A tyrosine on one helix of CorA, the magnesium and cobalt transport protein from Chitinophagaceae, lies within reach of all three CDRs of the starting nanobody. Around it is a largely helical surface of aromatic, polar and charged side chains. Every structure and binding effect described here is a prediction, and nothing has been measured.

The target sequence, possibly a single domain of the protein: MFEKNDKRRLYWLIDQYFSKQINGWTFCNEYYYSYSLEIKSDDLTDIEQSAFSELDKISSRYTDVEEDLIKYPGTYYNEEQLKQKILETKEKLQEQRRV

The starting nanobody: QVQLQESGGGLVQAGDSLRLSCTTSGSTSNINTKGWFRQAPGEEREFGASITADGRTDYADSVKGRFTISRDNAKNTVYLQMNSLKAEDTAVYYCAAGRGPSLFSEARYDYWGQGTQVTVSS

Backbone model:
Amino acid sequence: MFEKNDKRRLYWLIDQYFSKQINGWTFCNEYYYSYSLEIKSDDLTDIEQSAFSELDKISSRYTDVEEDLIKYPGTYYNEEQLKQKILETKEKLQEQRRV
Amino acid sequence: QVQLQESGGGLVQAGDSLRLSCTTSGSTSNINTKGWFRQAPGEEREFGASITADGRTDYADSVKGRFTISRDNAKNTVYLQMNSLKAEDTAVYYCAAGRGPSLFSEARYDYWGQGTQVTVSS
């Protein structure tokens, strides 16, 4: 198990999400605890910084409560949008391995 | 157990300013977002403002530009500075705290204070 200040935890959370070991709500909370609160930007490559910051824009506004999407249009993201951004992030990071 | 204590409410006149405080005590290991909600008589409770542990803020459109949320981590306290108060700002103001970067929905907040009354006379 990775500590919250270890950038490898972000990769592990992505894997946990796609293996359905955690739901979108748990992913977003645990991602926030690491990416936003504990991980130092100096520990991230430029590609990691770009990819994770873009994911944060979606995950920080995710909701699984339908009323939120209705009451606050344009503010929240749904599960499909979250999944798409996580996948985009994973693919961007896999390209980093060659560069 | 997490506890929230509001203070600073009162009776003011339209155009006045008021500053609310909310102090958090107890076990806070997973409390990272705090917010202010308000409820006028006969209305549903509505979002006012929120601030995350890393300093991100959000505001309801009705208060944007007039209210400012801030935090003092050393005191475990969040503040709501309310300027240019209007009669429609009259409500019970509740402090709330949650685990993640929840913003507008009260469903994202696990802990609530008892509320403090703000009354703005016209």

Numbering is sequential along each chain and follows no antibody scheme. Substitutions are always in the nanobody.

At the outset, CDR1 lies against target Tyr32, the tyrosine in question, and its neighbour Tyr33. CDR2 also meets Tyr32 and forms salt bridges with target Asp56 and Arg61. CDR3 stretches from Tyr32 to target Trp25, Asp64 and a loop bearing Tyr72 and Tyr76. Each design is compared with the parent sequence, meaning the best one so far.

## Design 1: D58Q and R108Y

D58Q in CDR2 and R108Y in CDR3 together underperform the starting nanobody in silico by a wide margin. In the parent, Asp58 pairs with target Arg61, while Arg108 lies against target Trp25, hydrogen bonds to Thr63 and pairs with Asp64. The variant cannot be placed on the target reliably, so its contacts are unknown. Neutralizing both salt bridges is a plausible cause, though the effects cannot be separated.

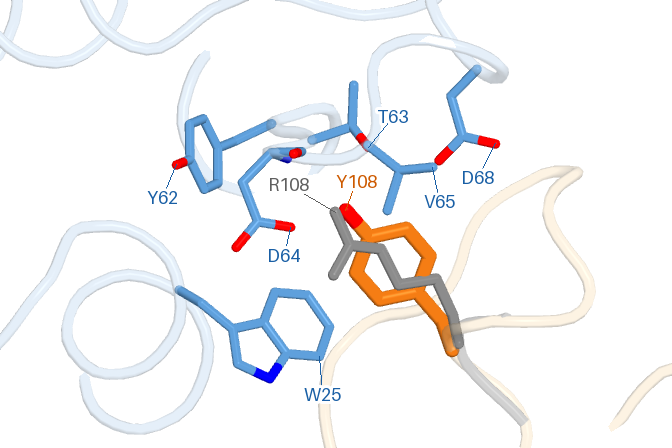
R108Y, with the variant laid onto the earlier pose, showing the old side chain in gray, the new one in orange and target residues including Trp25, Thr63 and Asp64 in blue. The close-ups each come from a single predicted structure, whose polar contacts are dashed; only those that persist from model to model count as bonds in the text.

## Design 2: P101L and L103F

With P101L and L103F in CDR3, the nanobody outperforms its parent in silico. Leu101 keeps proline's packing against target Tyr32 and Ser60 and adds a backbone hydrogen bond to Asn29, perhaps helped by leucine's freer backbone and available amide hydrogen. Phe103 rests on target Arg61, which Leu103 only grazed.

Binder Asn32, Asp54 and Arg56 all gain contacts with target Tyr32, while Asn32 leaves target Tyr33 and binder Arg99 loses its salt bridge to target Glu30. Neither substitution can be credited alone, and both pass into the parent sequence.

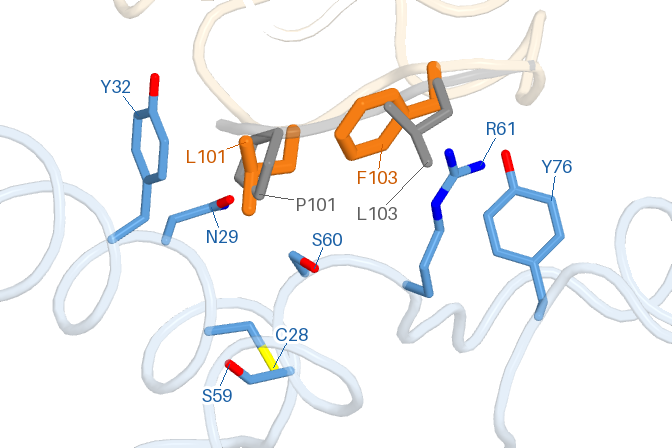
P101L and L103F beside target Asn29, Tyr32, Ser60 and Arg61.

## Design 3: R56S

On its own, R56S in CDR2 underperforms badly in silico. Binder Arg56 packs against target Tyr32, hydrogen bonds to Ser36 and forms a salt bridge with target Asp56. Serine, short and uncharged, keeps no lasting contact, and CDR3 also loses contacts with target Val65 and Tyr76. Arginine's reach and charge both seem useful here, and it stays.

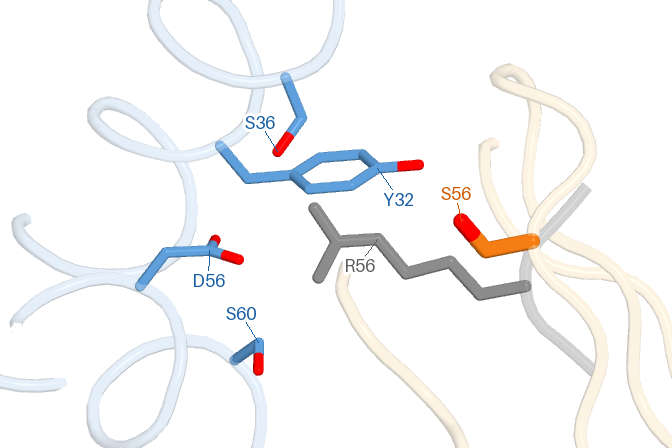
R56S with target Tyr32, Ser36, Asp56 and Ser60.

## Design 4: N32I

N32I in CDR1 outperforms the parent sequence in silico and is carried forward. Binder Asn32 hydrogen bonded to target Tyr32 and packed against it. Isoleucine gives up that bond but covers both Tyr32 and Tyr33, suggesting that these rings are better served by a hydrophobic partner than by an amide.

Nearby, binder Asn30 and Ala53 make backbone hydrogen bonds to target Tyr33 and Tyr32 respectively, and Ala53 reaches target Leu37. Binder Arg99 loses its backbone bond to Tyr33.

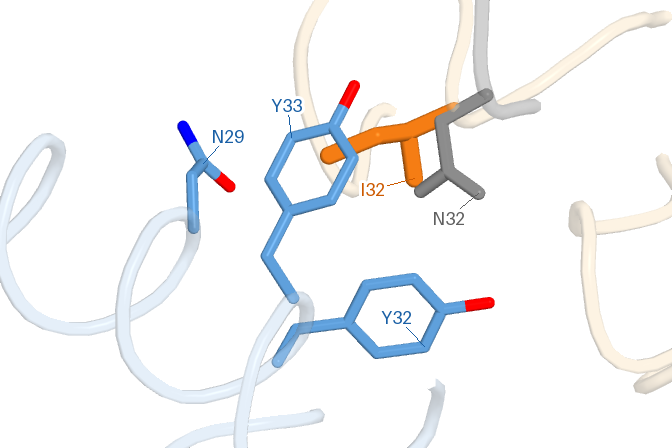
N32I next to target Asn29, Tyr32 and Tyr33.

## Design 5: R56K and F104L

Combining R56K in CDR2 with F104L in CDR3 gives a design that strongly underperforms in silico. Lysine retains the charge but merely brushes target Ser60 and Arg61, losing arginine's salt bridge, its hydrogen bonds to Ser36 and Ser60, and its packing on Tyr32.

Phe104 spans target Tyr72, Thr75 and Tyr76. Leucine keeps the backbone bond to Tyr76 but packs only against Tyr72, although binder Phe103 now touches Tyr76. Either substitution could be costly, and neither is kept.

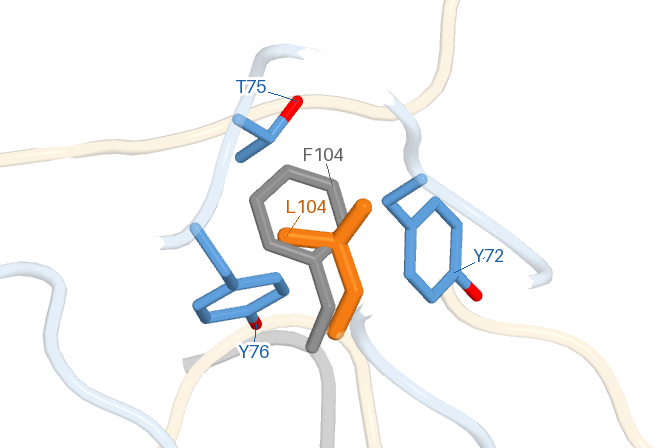
F104L against target Tyr72, Thr75 and Tyr76.

## Design 6: S102F and F104I

The CDR3 pair S102F and F104I also underperforms heavily in silico. Phe102 preserves serine's backbone bond to target Tyr76 and adds packing on Ser60. Ile104 reaches target Tyr72 and Tyr76 but loses Thr75 and the backbone bond that Phe104 made.

Binder Asn30, Leu101 and Phe103 each lose a contact too. Moving bulk from one position to the other may unsettle the loop, and the parent sequence stands.

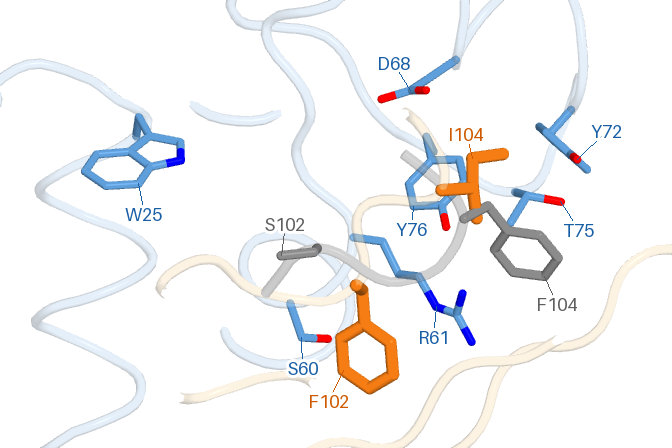
S102F and F104I among target Ser60, Tyr72, Thr75 and Tyr76.

## Design 7: G100T and L101W

In silico, G100T with L101W in CDR3 underperforms the parent sequence by a long way. Gly100 hardly touched target Trp25 and Asn29, whereas threonine packs on the first and hydrogen bonds to the second. Trp101 extends leucine's footprint to target Cys28, Arg61 and Tyr62 but drops the backbone bond to Asn29.

Meanwhile binder Asn30 and Ala53 lose their hold on target Tyr33, Tyr32 and Leu37. The added bulk may be prying CDR1 and CDR2 away from the helix. Both substitutions are discarded.

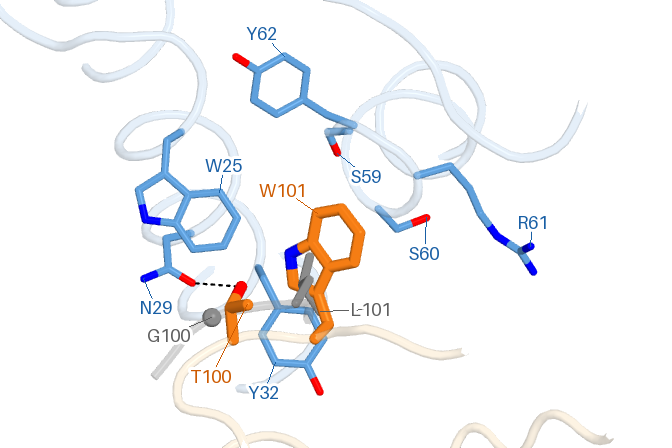
G100T and L101W with target Trp25, Asn29, Tyr32, Ser60 and Tyr62.

## Design 8: F104T and S105T

Two threonines in CDR3, F104T and S105T, make the nanobody underperform severely in silico. Thr104 hydrogen bonds to target Asp68 and still touches Tyr72, but gives up phenylalanine's contacts with Thr75 and Tyr76. Thr105 keeps serine's bond to Asp68 and adds packing on Val65, and binder Phe103 gains target Ser60 and Tyr76.

These gains probably cannot replace a ring lying among the tyrosines, though Thr105 may carry its own cost. The parent is unchanged.

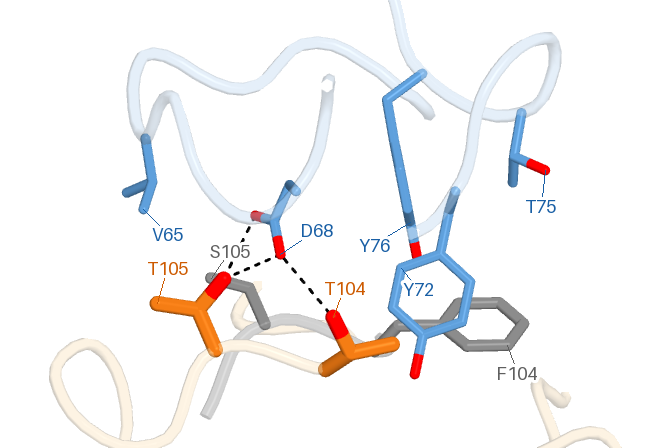
F104T and S105T near target Val65, Asp68, Tyr72 and Tyr76.

## Design 9: F103L and S105G

F103L and S105G in CDR3 outperform the parent in silico by a large margin, and this design becomes the parent sequence. Leucine, the original residue at 103, now packs against both target Arg61 and Tyr76, where phenylalanine met only Arg61. Gly105 trades serine's hydrogen bond to target Asp68 for a backbone bond to Tyr76.

Smaller side chains and glycine's flexibility may let the loop settle closer around Tyr76, although the share of each substitution is unknown.

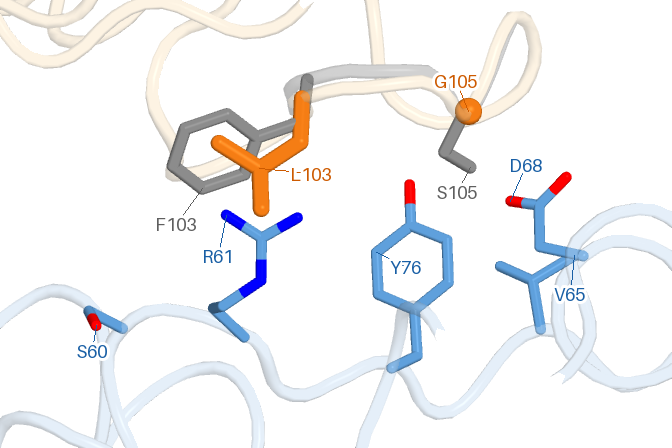
F103L and S105G with target Arg61, Asp68 and Tyr76.

## Design 10: S29H and R56E

S29H in CDR1, together with R56E in CDR2, greatly underperforms the new parent in silico and is dropped. Binder Ser29 only skimmed target Tyr33, and histidine finds no stable partner. Glu56 loses arginine's bonds to target Ser36, Ser60 and Asp56. Putting a negative charge where arginine paired with an aspartate is the likelier problem, consistent with the loss from R56S alone.

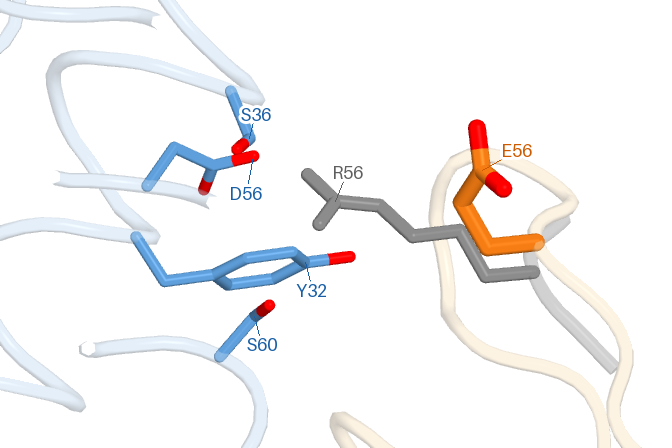
R56E with target Tyr32, Ser36, Asp56 and Ser60.

## Design 11: G100R and S102Y

The design carrying G100R and S102Y in CDR3 underperforms markedly in silico. Arg100 turns glycine's glancing contact into packing on target Trp25 and a salt bridge with Asp64. Tyr102 replaces serine's backbone bond to target Tyr76 with hydrogen bonds to Thr63 and Asp68, and packs against all three. Binder Arg99 gains a backbone bond to target Asn29.

However, binder Arg108 loses Trp25 and Leu103 loses Tyr76. The newcomers may displace established partners, though the contacts do not readily explain so large a drop. Neither is retained.

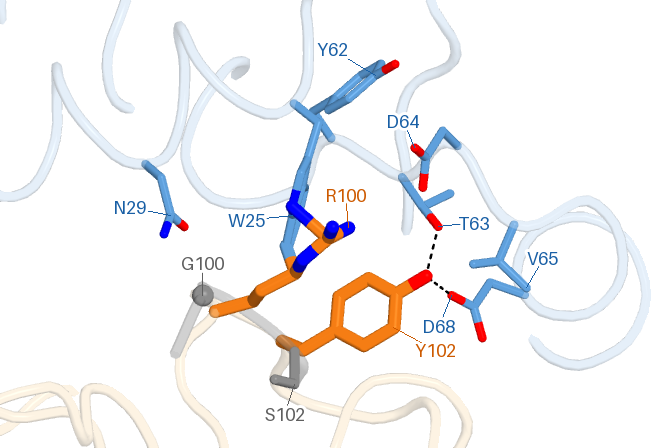
G100R and S102Y beside target Trp25, Thr63, Asp64 and Asp68.

## Design 12: T33P and L101F

T33P in CDR1 plus L101F in CDR3 underperforms sharply in silico, leaving the parent in place. Binder Thr33 had no persistent target contact, while Leu101 engaged target Asn29, Tyr32 and Ser60. No trustworthy binding mode emerges for the variant. Proline could distort the backbone next to binder Ile32, or phenylalanine could fit poorly, but there are no contacts to decide between them.

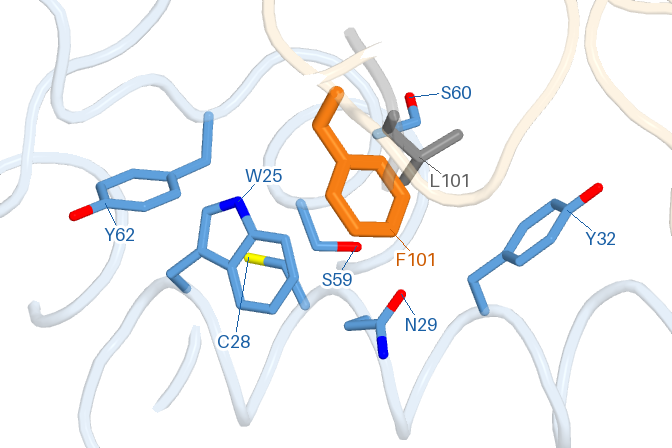
L101F with target Cys28, Asn29, Tyr32 and Ser60.

## Design 13: D58N

The single CDR2 substitution D58N underperforms in silico. Asparagine still hydrogen bonds to target Arg61 but cannot form aspartate's salt bridge, and a new contact between binder framework Phe47 and target Tyr72 does not compensate. Since the two side chains are nearly the same shape, the charge is probably what matters. Asp58 stays.

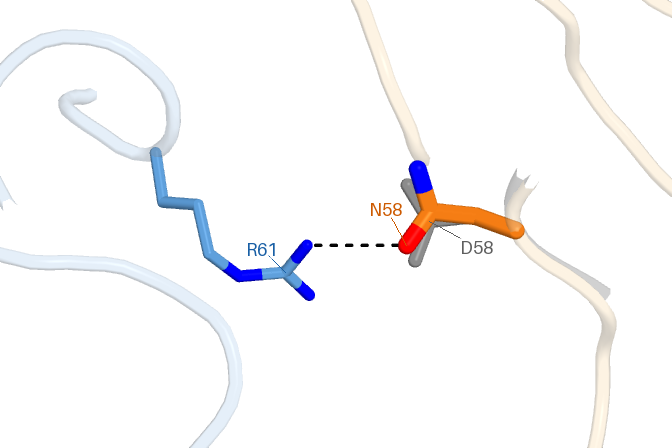
D58N opposite target Arg61.

## Design 14: G100N

With G100N alone in CDR3, the nanobody underperforms its parent in silico. Asparagine packs on target Trp25, which glycine scarcely reached, but binder Asn30 loses its backbone bond to target Tyr33. Threonine and arginine here also gained Trp25 in designs that fared poorly, so glycine's small size or backbone freedom may be worth more than that contact. It is retained.

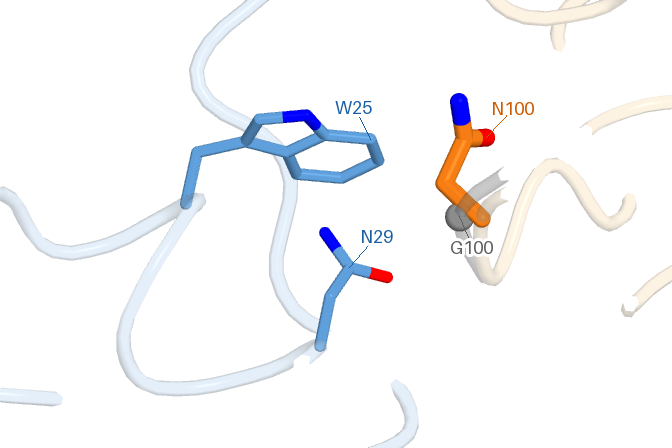
G100N beside target Trp25 and Asn29.

## Design 15: D54Q

D54Q in CDR2 is enough to make the design underperform substantially in silico. Glutamine keeps aspartate's packing and backbone bond with target Tyr32 but loses the side-chain hydrogen bond. Binder Thr52 picks up a bond to that tyrosine, while Ala53 loses its backbone bond to it. The short carboxylate seems to suit this closely arranged turn better than a longer, neutral amide, and it remains.

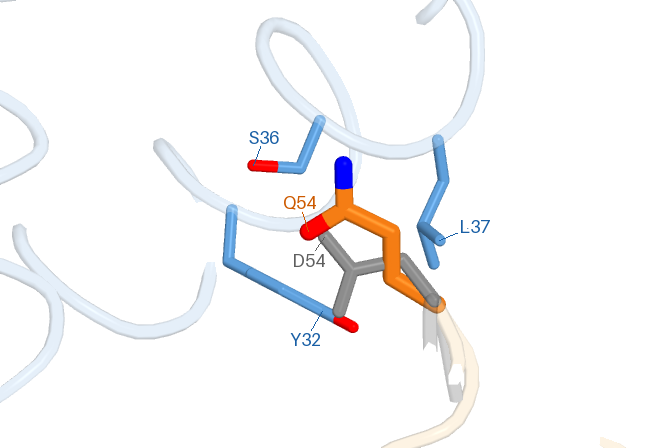
D54Q with target Tyr32, Ser36 and Leu37.

## Design 16: I32N and L101F

I32N in CDR1 and L101F in CDR3 jointly underperform in silico, again by a large margin. Binder Asn32 packs on target Tyr32 and Tyr33 but lacks isoleucine's contact with Asn29. Phe101 has the same partners as leucine.

Binder Asp54 gains target Leu37, but Arg56 loses its bond to target Ser60, and Ser102 and Leu103 both lose Tyr76. Undoing the favorable N32I probably contributes, and the larger ring may shift CDR3. Neither substitution is kept.

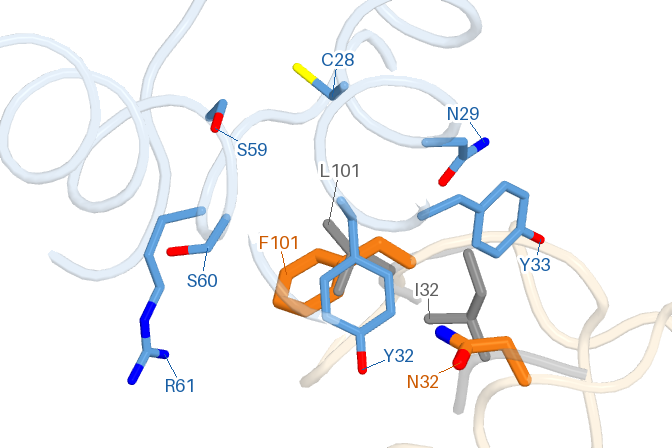
I32N and L101F with target Asn29, Tyr32, Tyr33 and Ser60.

## What the target favors

The best sequence overall is design 9, which differs from the start by N32I, P101L and S105G. It far outperforms the starting nanobody in silico, and its interface is predicted with confidence.

Its sequence: QVQLQESGGGLVQAGDSLRLSCTTSGSTSNIITKGWFRQAPGEEREFGASITADGRTDYADSVKGRFTISRDNAKNTVYLQMNSLKAEDTAVYYCAAGRGLSLFGEARYDYWGQGTQVTVSS

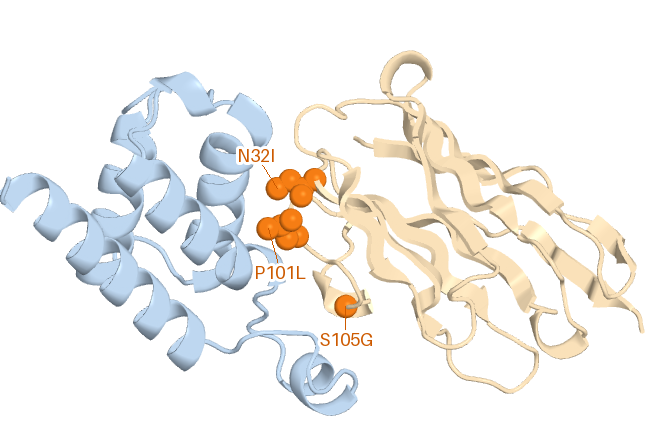
The final complex, with the target in pale blue, the nanobody in pale orange and the side chains that differ from the start as orange spheres.

The predictions favor a binder organized around two target tyrosines. Tyr32 takes aliphatic packing from binder Ile32 and Leu101 and hydrogen bonds from Ala53 and Asp54. Tyr76 takes packing from binder Leu103 and Phe104 and backbone bonds from Ser102, Phe104 and Gly105. Every design without the ring at 104 fares much worse, though each carries a second substitution.

Around these patches, the models favor matched charges: binder Arg56 against target Asp56, binder Asp58 against target Arg61 and, on weaker evidence, binder Arg108 against target Asp64. Single substitutions give the firmest support to Ile32, Asp54, Arg56, Asp58 and Gly100.

The predictions argue against removing those charges, lengthening and neutralizing binder Asp54, or adding bulk at binder positions 100 to 102. Larger side chains there gain local contacts in several designs, but contacts elsewhere are lost, and none improves the predicted binding.